A histidine projects from a helix of the BON domain-containing protein of a Chloroflexota bacterium, beside a patch of alanine, isoleucine and threonine side chains. This surface was the target for a series of nanobody (VHH) variants. None of these binders was made or assayed, and both their structures and their binding effects are predictions.

Target sequence: MTISRLTNWFGGKYDDDRLLAIVRHAIDADPLIAEPATLTVTVKKGVITIDGVVHRAAEKDRIEGVVRNALRTIGIKFDRVVNDLRMVNQPQPR

Starting binder sequence: QVQLVETGGGLVQPGGSLRLSCTASGFTLKKSIYTWYRQAPGKQRELVAVIVVALDLKNYTDSVRGRFTISRDNTKNMVYLQMNSLKPEDTAVYYCNVLGNESWGQGTQVTVSS

Structure prediction before any mutation:
């Protein structure tokens, strides 16, 4: 199948190490993510899981958006993003 | 505070070359993802090239692949876009940015015309 070779940056396989490095970098570089060092990112077979605790619903959405934007802009192959970020035990939102 | 200044645009004939420069203040070049975008009249701004500096990882939109090269100079805190084999459809205002930054510079005009 020639289509995957023409459009696939990594020849049809996921580069989990590069995916992790890109996602980690994007989170650490974003000035509006409050405590990036407390967030855990894992990548297995192109599935990117973001885990940790945030204080606001907007931050949960922003972190996922930052990750998706970086992956889309760079054009690296990935399967999906799993947002396992949890709110602190207090109700939102305001 | 991030400031972005693009230079190097101009008028060039088809088949010609230009090198665009981007100066970004407020960032350490090694820790940034730099982008080049362009916007032609009446069109949306489109991504042209990206570099993940920490990984030395580069990518390009299909229409410029093989003709444009993104690069950086860490000692001068500069990012470049070398544009070869220019075509009239490359005519646009070119913008650099750092991924996640919502502010844009003024851009630099590239015009490819006979």
């Amino acid at each position: 199948m020639t289509i995957s070779r023409l459009t696939n940056w990594f020849g049809g396989k996921y580069d989990d190490d590069r995916l992790l490095a890109i996602v980690r970098h994007a989170i650490d570089a974003d000035p509006l993510i409050a405590e990036p060092a407390t967030l855990t990112v894992t990548v297995k077979k192109g599935v990117i899981t973001i885990d940790g605790v945030v204080h606001r619903a907007a931050e949960k959405d922003r972190i996922e958006g930052v990750v998706r934007n970086a992956l889309r802009t760079i054009g690296i192959k990935f399967d999906r993003v799993v947002n396992d970020l949890r709110m602190v035990n207090q109700p939102q939102p305001r | 505070q991030v400031q972005l200044v693009e230079t190097g645009g101009g008028l060039v004939q088809p088949g010609g070359s230009l090198r665009l420069s981007c100066t970004a203040s407020g960032f350490t070049l090694k820790k940034s993802i730099y982008t080049w975008y362009r916007q032609a009249p009446g069109k949306q701004r489109e991504l042209v090239a990206v570099i993940v500096v920490a990984l030395d990882l580069k990518n390009y939109t299909d229409s410029v692949r093989g003709r444009f090269t993104i690069s950086r100079d860490n000692t001068k805190n500069m990012v470049y876009l070398q544009m070869n084999s220019l075509k009239p459809e490359d005519t646009a205002v070119y913008y650099c940015n750092v991924l996640g930054n919502e502010s844009w510079g003024q851009g630099t005009q590239v015009t490819v015309s006979s």

Residues are numbered sequentially along each chain, not by an antibody scheme. In the starting model, binder Lys31 and Ile33 in CDR1 met target His25. The binder's CDR2 and framework Leu47 covered a patch including target Ala21, Ile22, Thr73 and Ile74, while Leu99 in CDR3 lay against target Ala70 and Thr73. All substitutions were made in the binder, and each variant was built from and compared with the current lead, initially the starting design.

Once Leu57Ala/Leu99Lys was introduced, the predicted interaction with the target weakened sharply. Binder Leu57 had rested against target Trp9 and Ile22, and binder Leu99 against target Ala70 and Thr73, but the variant could not be placed reliably. Shortening one leucine and exchanging the other for a charged residue probably removed useful nonpolar contact, although the two effects were not separated.

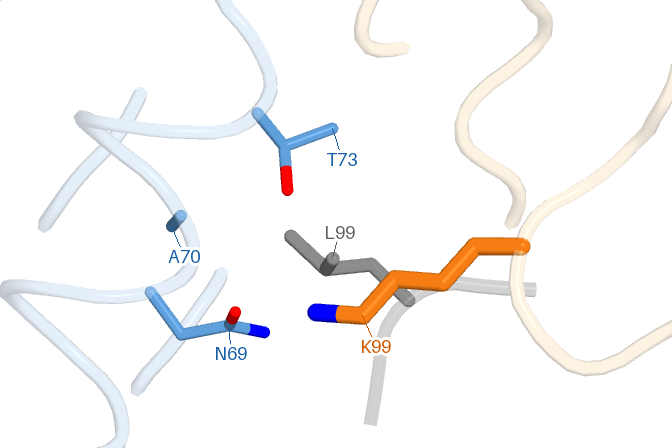
Leu99Lys is shown with target Asn69, Ala70 and Thr73, with the old side chain in gray, the new one in orange and target residues in blue. Only one of the repeated predictions is pictured each time, with dashes for its possible hydrogen bonds; only those that persist from model to model count as bonds in the text.

With Leu99Ala alone, the binder was predicted to underperform the current lead by a wide margin. No dependable binding geometry emerged. A methyl group has much less reach than the leucine that had met target Ala70 and Thr73, suggesting that this CDR3 position needed a substantial hydrophobic side chain.

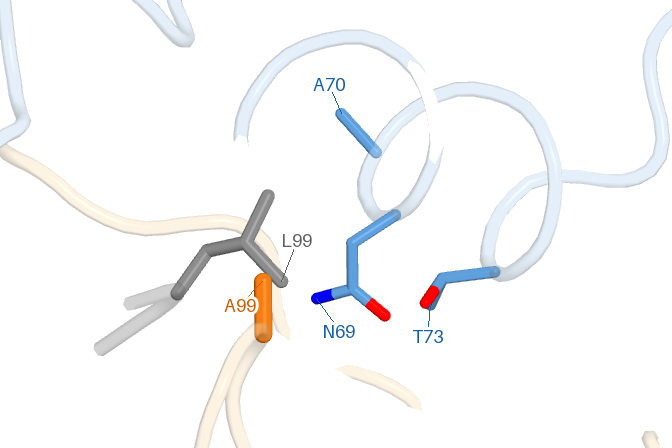
Leu99Ala is shown beside target Asn69, Ala70 and Thr73.

When Lys31Leu was put into the binder, predicted affinity held. Leucine kept the backbone hydrogen bond to target His25 and added packing against it, while binder Val50 lost contact with target Thr73. A bond made through the main chain can survive a change of side chain, which may explain the tolerance. The substitution was not carried forward.

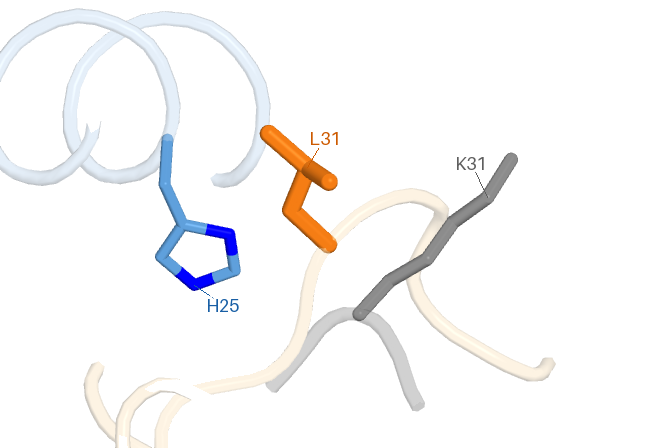
Lys31Leu is shown beside target His25.

Once Asn59Tyr was introduced, the modelled interaction became much weaker. Binder Asn59 in CDR2 had formed a hydrogen bond to the backbone of target Ile74, whereas the tyrosine variant had no well-defined position on the target. Tyrosine can also form hydrogen bonds, but its hydroxyl lies beyond a rigid ring and probably could not stand in for the compact amide.

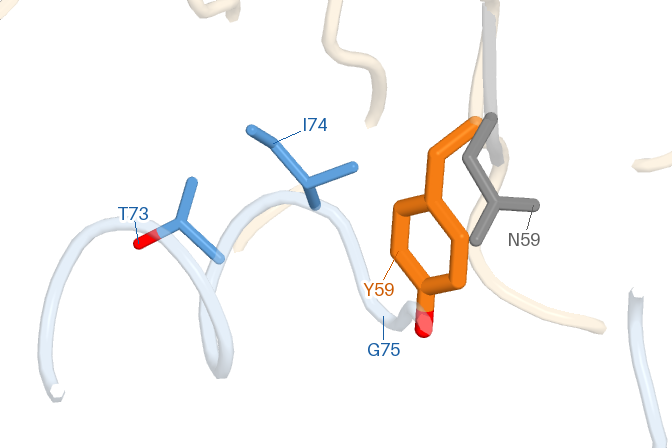
Asn59Tyr is overlaid on the earlier design's pose, with target Thr73, Ile74 and Gly75.

With Val50Thr/Leu99Ile included, the binder was expected to fall far short of the current lead. Binder Val50 had contacted target Thr73 and Ile74, next to the contact between binder Leu99 and target Ala70 and Thr73. The variant's placement was too uncertain to assign new contacts. Both substitutions roughly preserved size, one adding a hydroxyl and the other moving a branch point, and neither could be singled out as the cause.

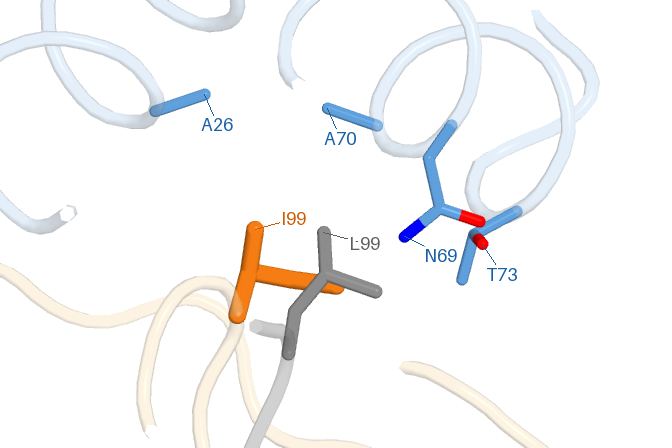
Leu99Ile is shown with target Ala26, Asn69, Ala70 and Thr73.

When Ser32His/Ile33Leu was put into CDR1, predicted affinity fell. Binder Ser32 had only grazed target His25, while binder Ile33 had packed against it. A larger residue next to a reshaped one may have disturbed the fit around the imidazole ring, but no trustworthy complex was obtained to confirm this. The starting design remained the current lead.

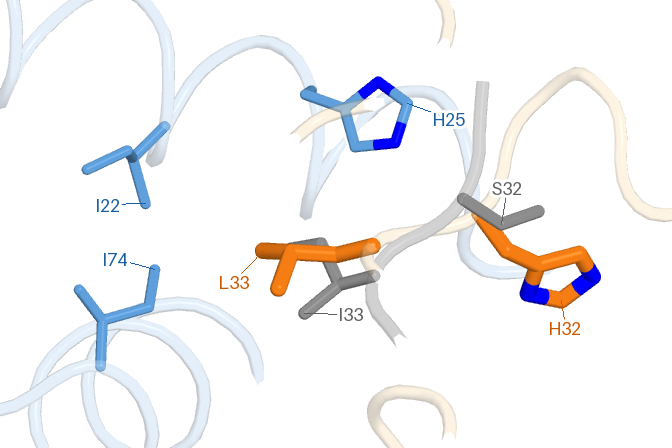
Ser32His/Ile33Leu is shown with target Ile22, His25 and Ile74.

Once Val52Phe was introduced, the predicted interaction strengthened. Valine at this CDR2 position had touched target Ile74, whereas phenylalanine lay across target Ala21, Ile22 and His25. Nearby, binder Leu55 moved its contact from target Ala21 to Arg18. The broad aromatic ring apparently spanned adjacent helical turns that valine could not reach. This variant became the current lead.

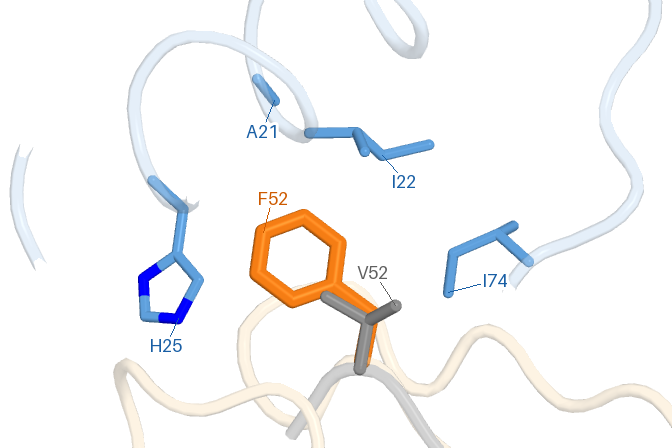
Val52Phe is shown with target Ala21, Ile22, His25 and Ile74.

With Leu99Phe added, the binder was predicted to outbind the current lead. Phenylalanine met the same target residues as leucine, Ala70 and Thr73, perhaps covering these small side chains more fully. The gain came even though binder Glu102 now lay close to the like charge of target Asp30. Phe99 was carried forward alongside Phe52.

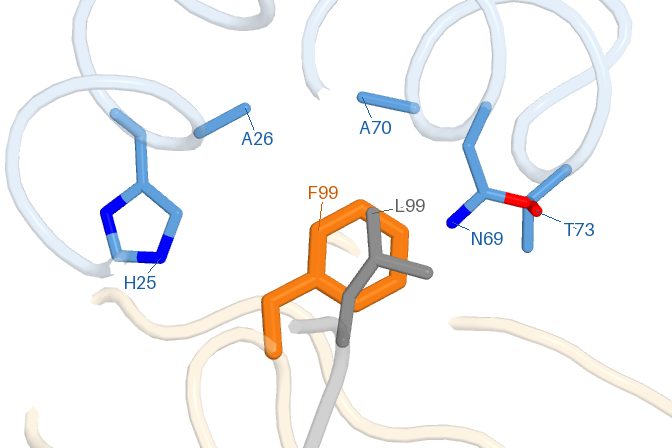
Leu99Phe is shown with target His25, Ala26, Asn69, Ala70 and Thr73.

When Phe99Ile/Glu102Leu was put into CDR3, computed affinity rose. Binder residue 99 shifted its packing from target Ala70 and Thr73 to Ala26. Binder Glu102 had formed a salt bridge with target Arg62 while sitting near target Asp30, and leucine instead settled against target Pro31 and Leu32. Relief of repulsion and new nonpolar contact may have outweighed the lost salt bridge, but neither substitution was assessed alone. Both entered the current lead.

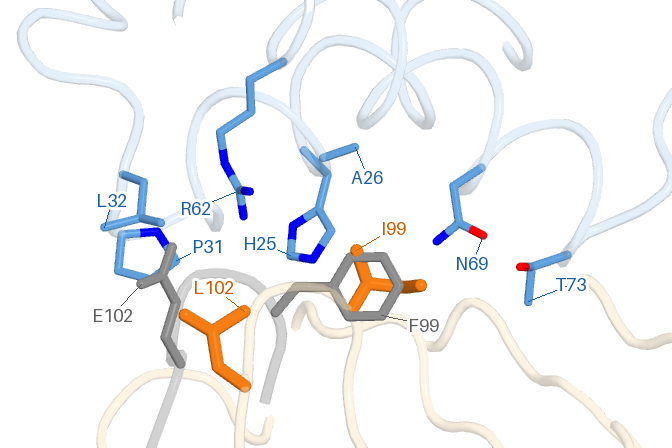
Phe99Ile/Glu102Leu is shown with target residues including Ala26, Pro31, Leu32, Arg62 and Thr73.

Once Ser32Thr/Val50Ser was introduced, the modelled interaction persisted at about the same strength. Binder Thr32 formed a hydrogen bond to target His25, which serine had scarcely reached. Binder Ser50 kept valine's packing on target Thr73 and bonded to its backbone, but lost contact with target Ile74. Binder Asn59 moved its hydrogen bond from the backbone of target Ile74 to that of Thr73, and packed against Ile74. The new polar contacts may only have repaid the cost of displacing water. The pair was not retained.

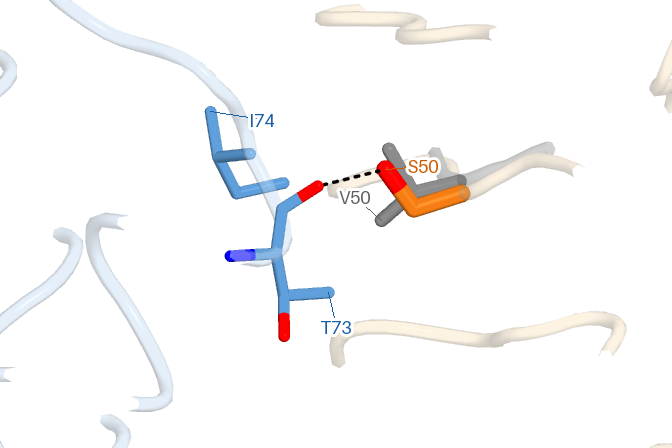
Val50Ser is shown beside target Thr73 and Ile74.

With Asn59His/Ile99Leu included, the binder was predicted to lag far behind the current lead. Binder Asn59 had bonded to the backbone of target Ile74 and binder Ile99 had contacted target Ala26, but the variant found no convincing orientation. Leucine had served at position 99 in earlier leads, so histidine was the likelier cause, although this variant did not isolate it.

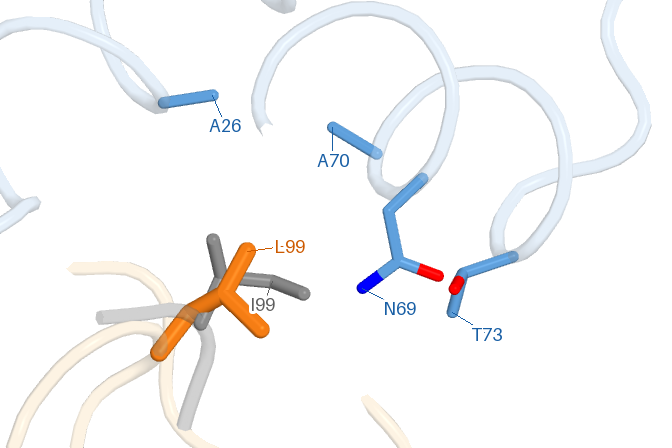
Ile99Leu is shown with target Ala26, Asn69, Ala70 and Thr73.

When Leu55Tyr/Ile99Val was put into the binder, predicted affinity fell steeply. Binder Tyr55 kept leucine's contact with target Arg18 and added target Ala21. Binder Val99, however, only brushed target His25, Ala26 and Ala29, where isoleucine had packed against Ala26. The loss was consistent with a need for reach at position 99, as seen with alanine, though a penalty from tyrosine could not be excluded.

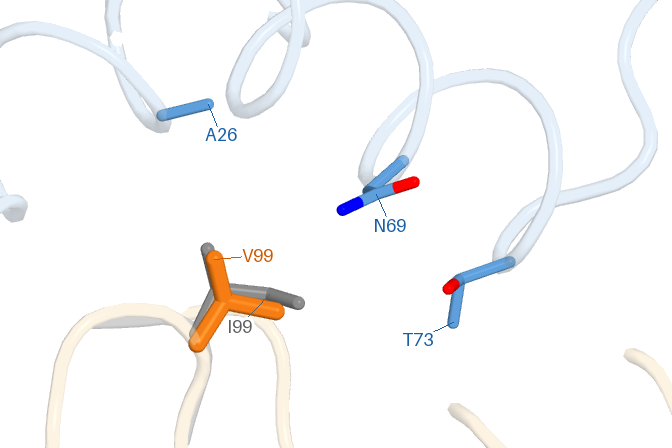
Ile99Val is shown with target Ala26, Asn69 and Thr73.

Once Leu55Ile/Leu102Tyr was introduced, the computed interaction grew stronger. Binder Ile55 retained the packing on target Arg18, gained a backbone hydrogen bond with it and also reached target Ile22. Binder Tyr102 exchanged leucine's contacts with target Pro31 and Leu32 for packing on target Asp30 and hydrogen bonds to target Asp30 and Arg62. A neutral hydroxyl that both donates and accepts hydrogen bonds plausibly suited these opposite charges. Either substitution could have contributed, and both were carried into the current lead.

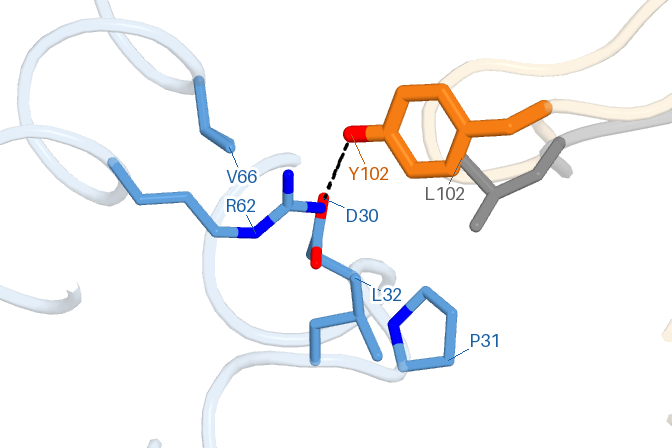
Leu102Tyr is shown with target Asp30, Pro31, Leu32, Arg62 and Val66.

With Asn59Glu included, the binder was expected to perform far below the current lead. The hydrogen bond from binder Asn59 to the backbone of target Ile74 had no identifiable replacement, because the variant could not be positioned with confidence. Glutamate is longer, charged and lacks the amide's hydrogen bond donor, so it was probably a poor partner for this stretch of main chain.

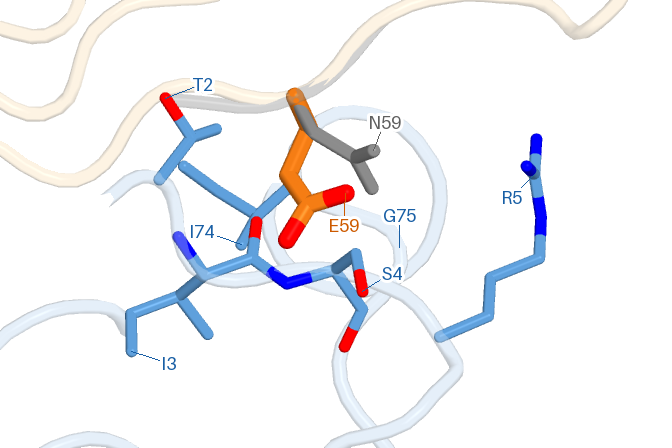
Asn59Glu is overlaid on the earlier design's pose, with target Thr2 to Arg5, Ile74 and Gly75.

When Phe52Arg/Tyr102Leu was put into the binder, modelled affinity dropped greatly. Binder Phe52 had covered target Ala21, Ile22 and His25, and binder Tyr102 had bridged target Asp30 and Arg62. The variant's bound arrangement remained unresolved. Leucine could not supply tyrosine's hydrogen bonds, but it had been tolerated at position 102 before, so placing a charged arginine on a largely nonpolar patch was plausibly the greater cost.

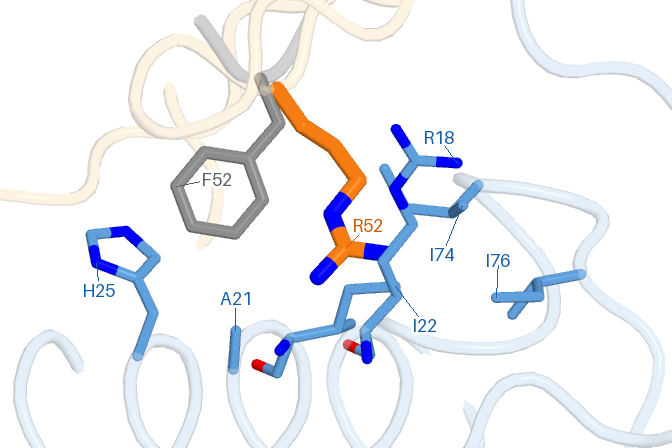
Phe52Arg is overlaid on the earlier design's pose, with target residues including Arg18, Ala21, Ile22 and His25.

Once Ile33Phe/Tyr102Asp was introduced, the predicted interaction weakened severely. Binder Phe33 kept isoleucine's contact with target His25 and added target Ile22 and Ala70, but the binder shifted on the target. Although binder Leu57 gained target Ile22, binder Ile55 lost that contact and its hydrogen bond to target Arg18, and binder Ile99 left target Ala26. Binder Asp102 made no lasting contact in place of tyrosine's hydrogen bonds. The ring may have displaced neighboring loops, and the carboxylate may have been repelled by target Asp30.

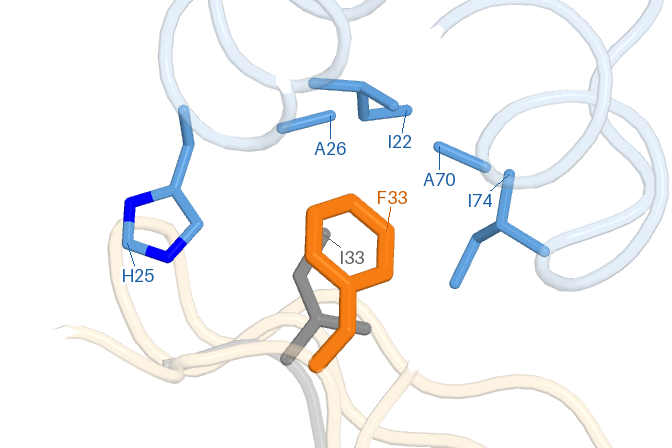
Ile33Phe is shown with target Ile22, His25, Ala26, Ala70 and Ile74.

With Lys31Ser/Asn59Tyr included, the binder was predicted to trail the current lead by a large margin. Binder Lys31 by then made only glancing contact with target His25, whereas binder Asn59 still bonded to the backbone of target Ile74. No reliable complex emerged. Asn59Tyr alone had caused a similar loss earlier and was probably sufficient here, leaving the effect of serine unknown.

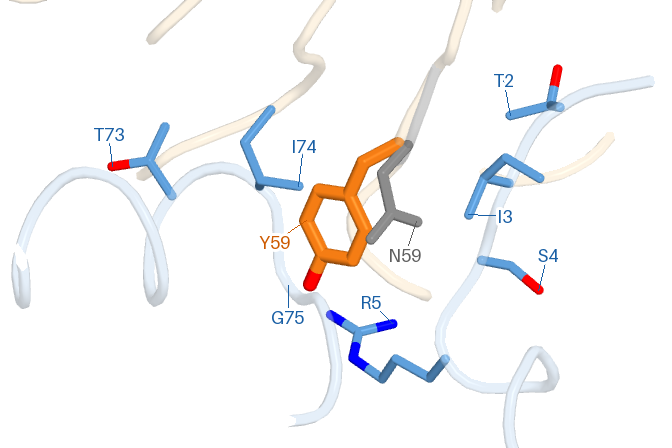
Asn59Tyr is overlaid on the earlier design's pose, with target Thr2 to Arg5 and Thr73 to Gly75.

The best design overall carried Val52Phe/Leu55Ile/Leu99Ile/Glu102Tyr. It was predicted to bind far better than the starting design, and its interface was modelled with confidence.

Final binder sequence: QVQLVETGGGLVQPGGSLRLSCTASGFTLKKSIYTWYRQAPGKQRELVAVIFVAIDLKNYTDSVRGRFTISRDNTKNMVYLQMNSLKPEDTAVYYCNVIGNYSWGQGTQVTVSS

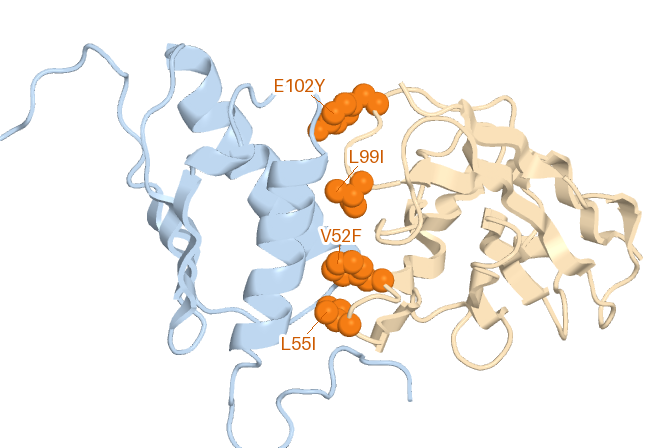
The whole final complex is shown with the target in pale blue, the binder in pale orange and the side chains that differ from the start as orange spheres.

Taken together, the predictions favored hydrophobic coverage of the target's helices, flanked by neutral hydrogen-bonding groups. An aromatic ring at binder position 52 suited target Ala21, Ile22 and His25. Binder position 99 called for a sizeable nonpolar residue, with leucine, phenylalanine and isoleucine each serving in some context, and isoleucine finally meeting target Ala26 and Thr73. Binder Ile33 lay against target His25, while binder Leu47, Val50 and Leu57 together covered target Thr73 and Ile74. At the margins, the models preferred binder Asn59 for its bond to the target backbone and, as a pair, binder Ile55 against target Arg18 and Ile22 and binder Tyr102 between target Asp30 and Arg62.

The clearest predicted liabilities in the binder were tyrosine or glutamate at position 59 and alanine at 99. Paired substitutions argued, less directly, against charge at 52 or 99, valine at 99, histidine at 59, a bulky ring at 33 and an acid at 102. Extra contacts from binder positions 31, 32 and 50 brought no predicted advantage.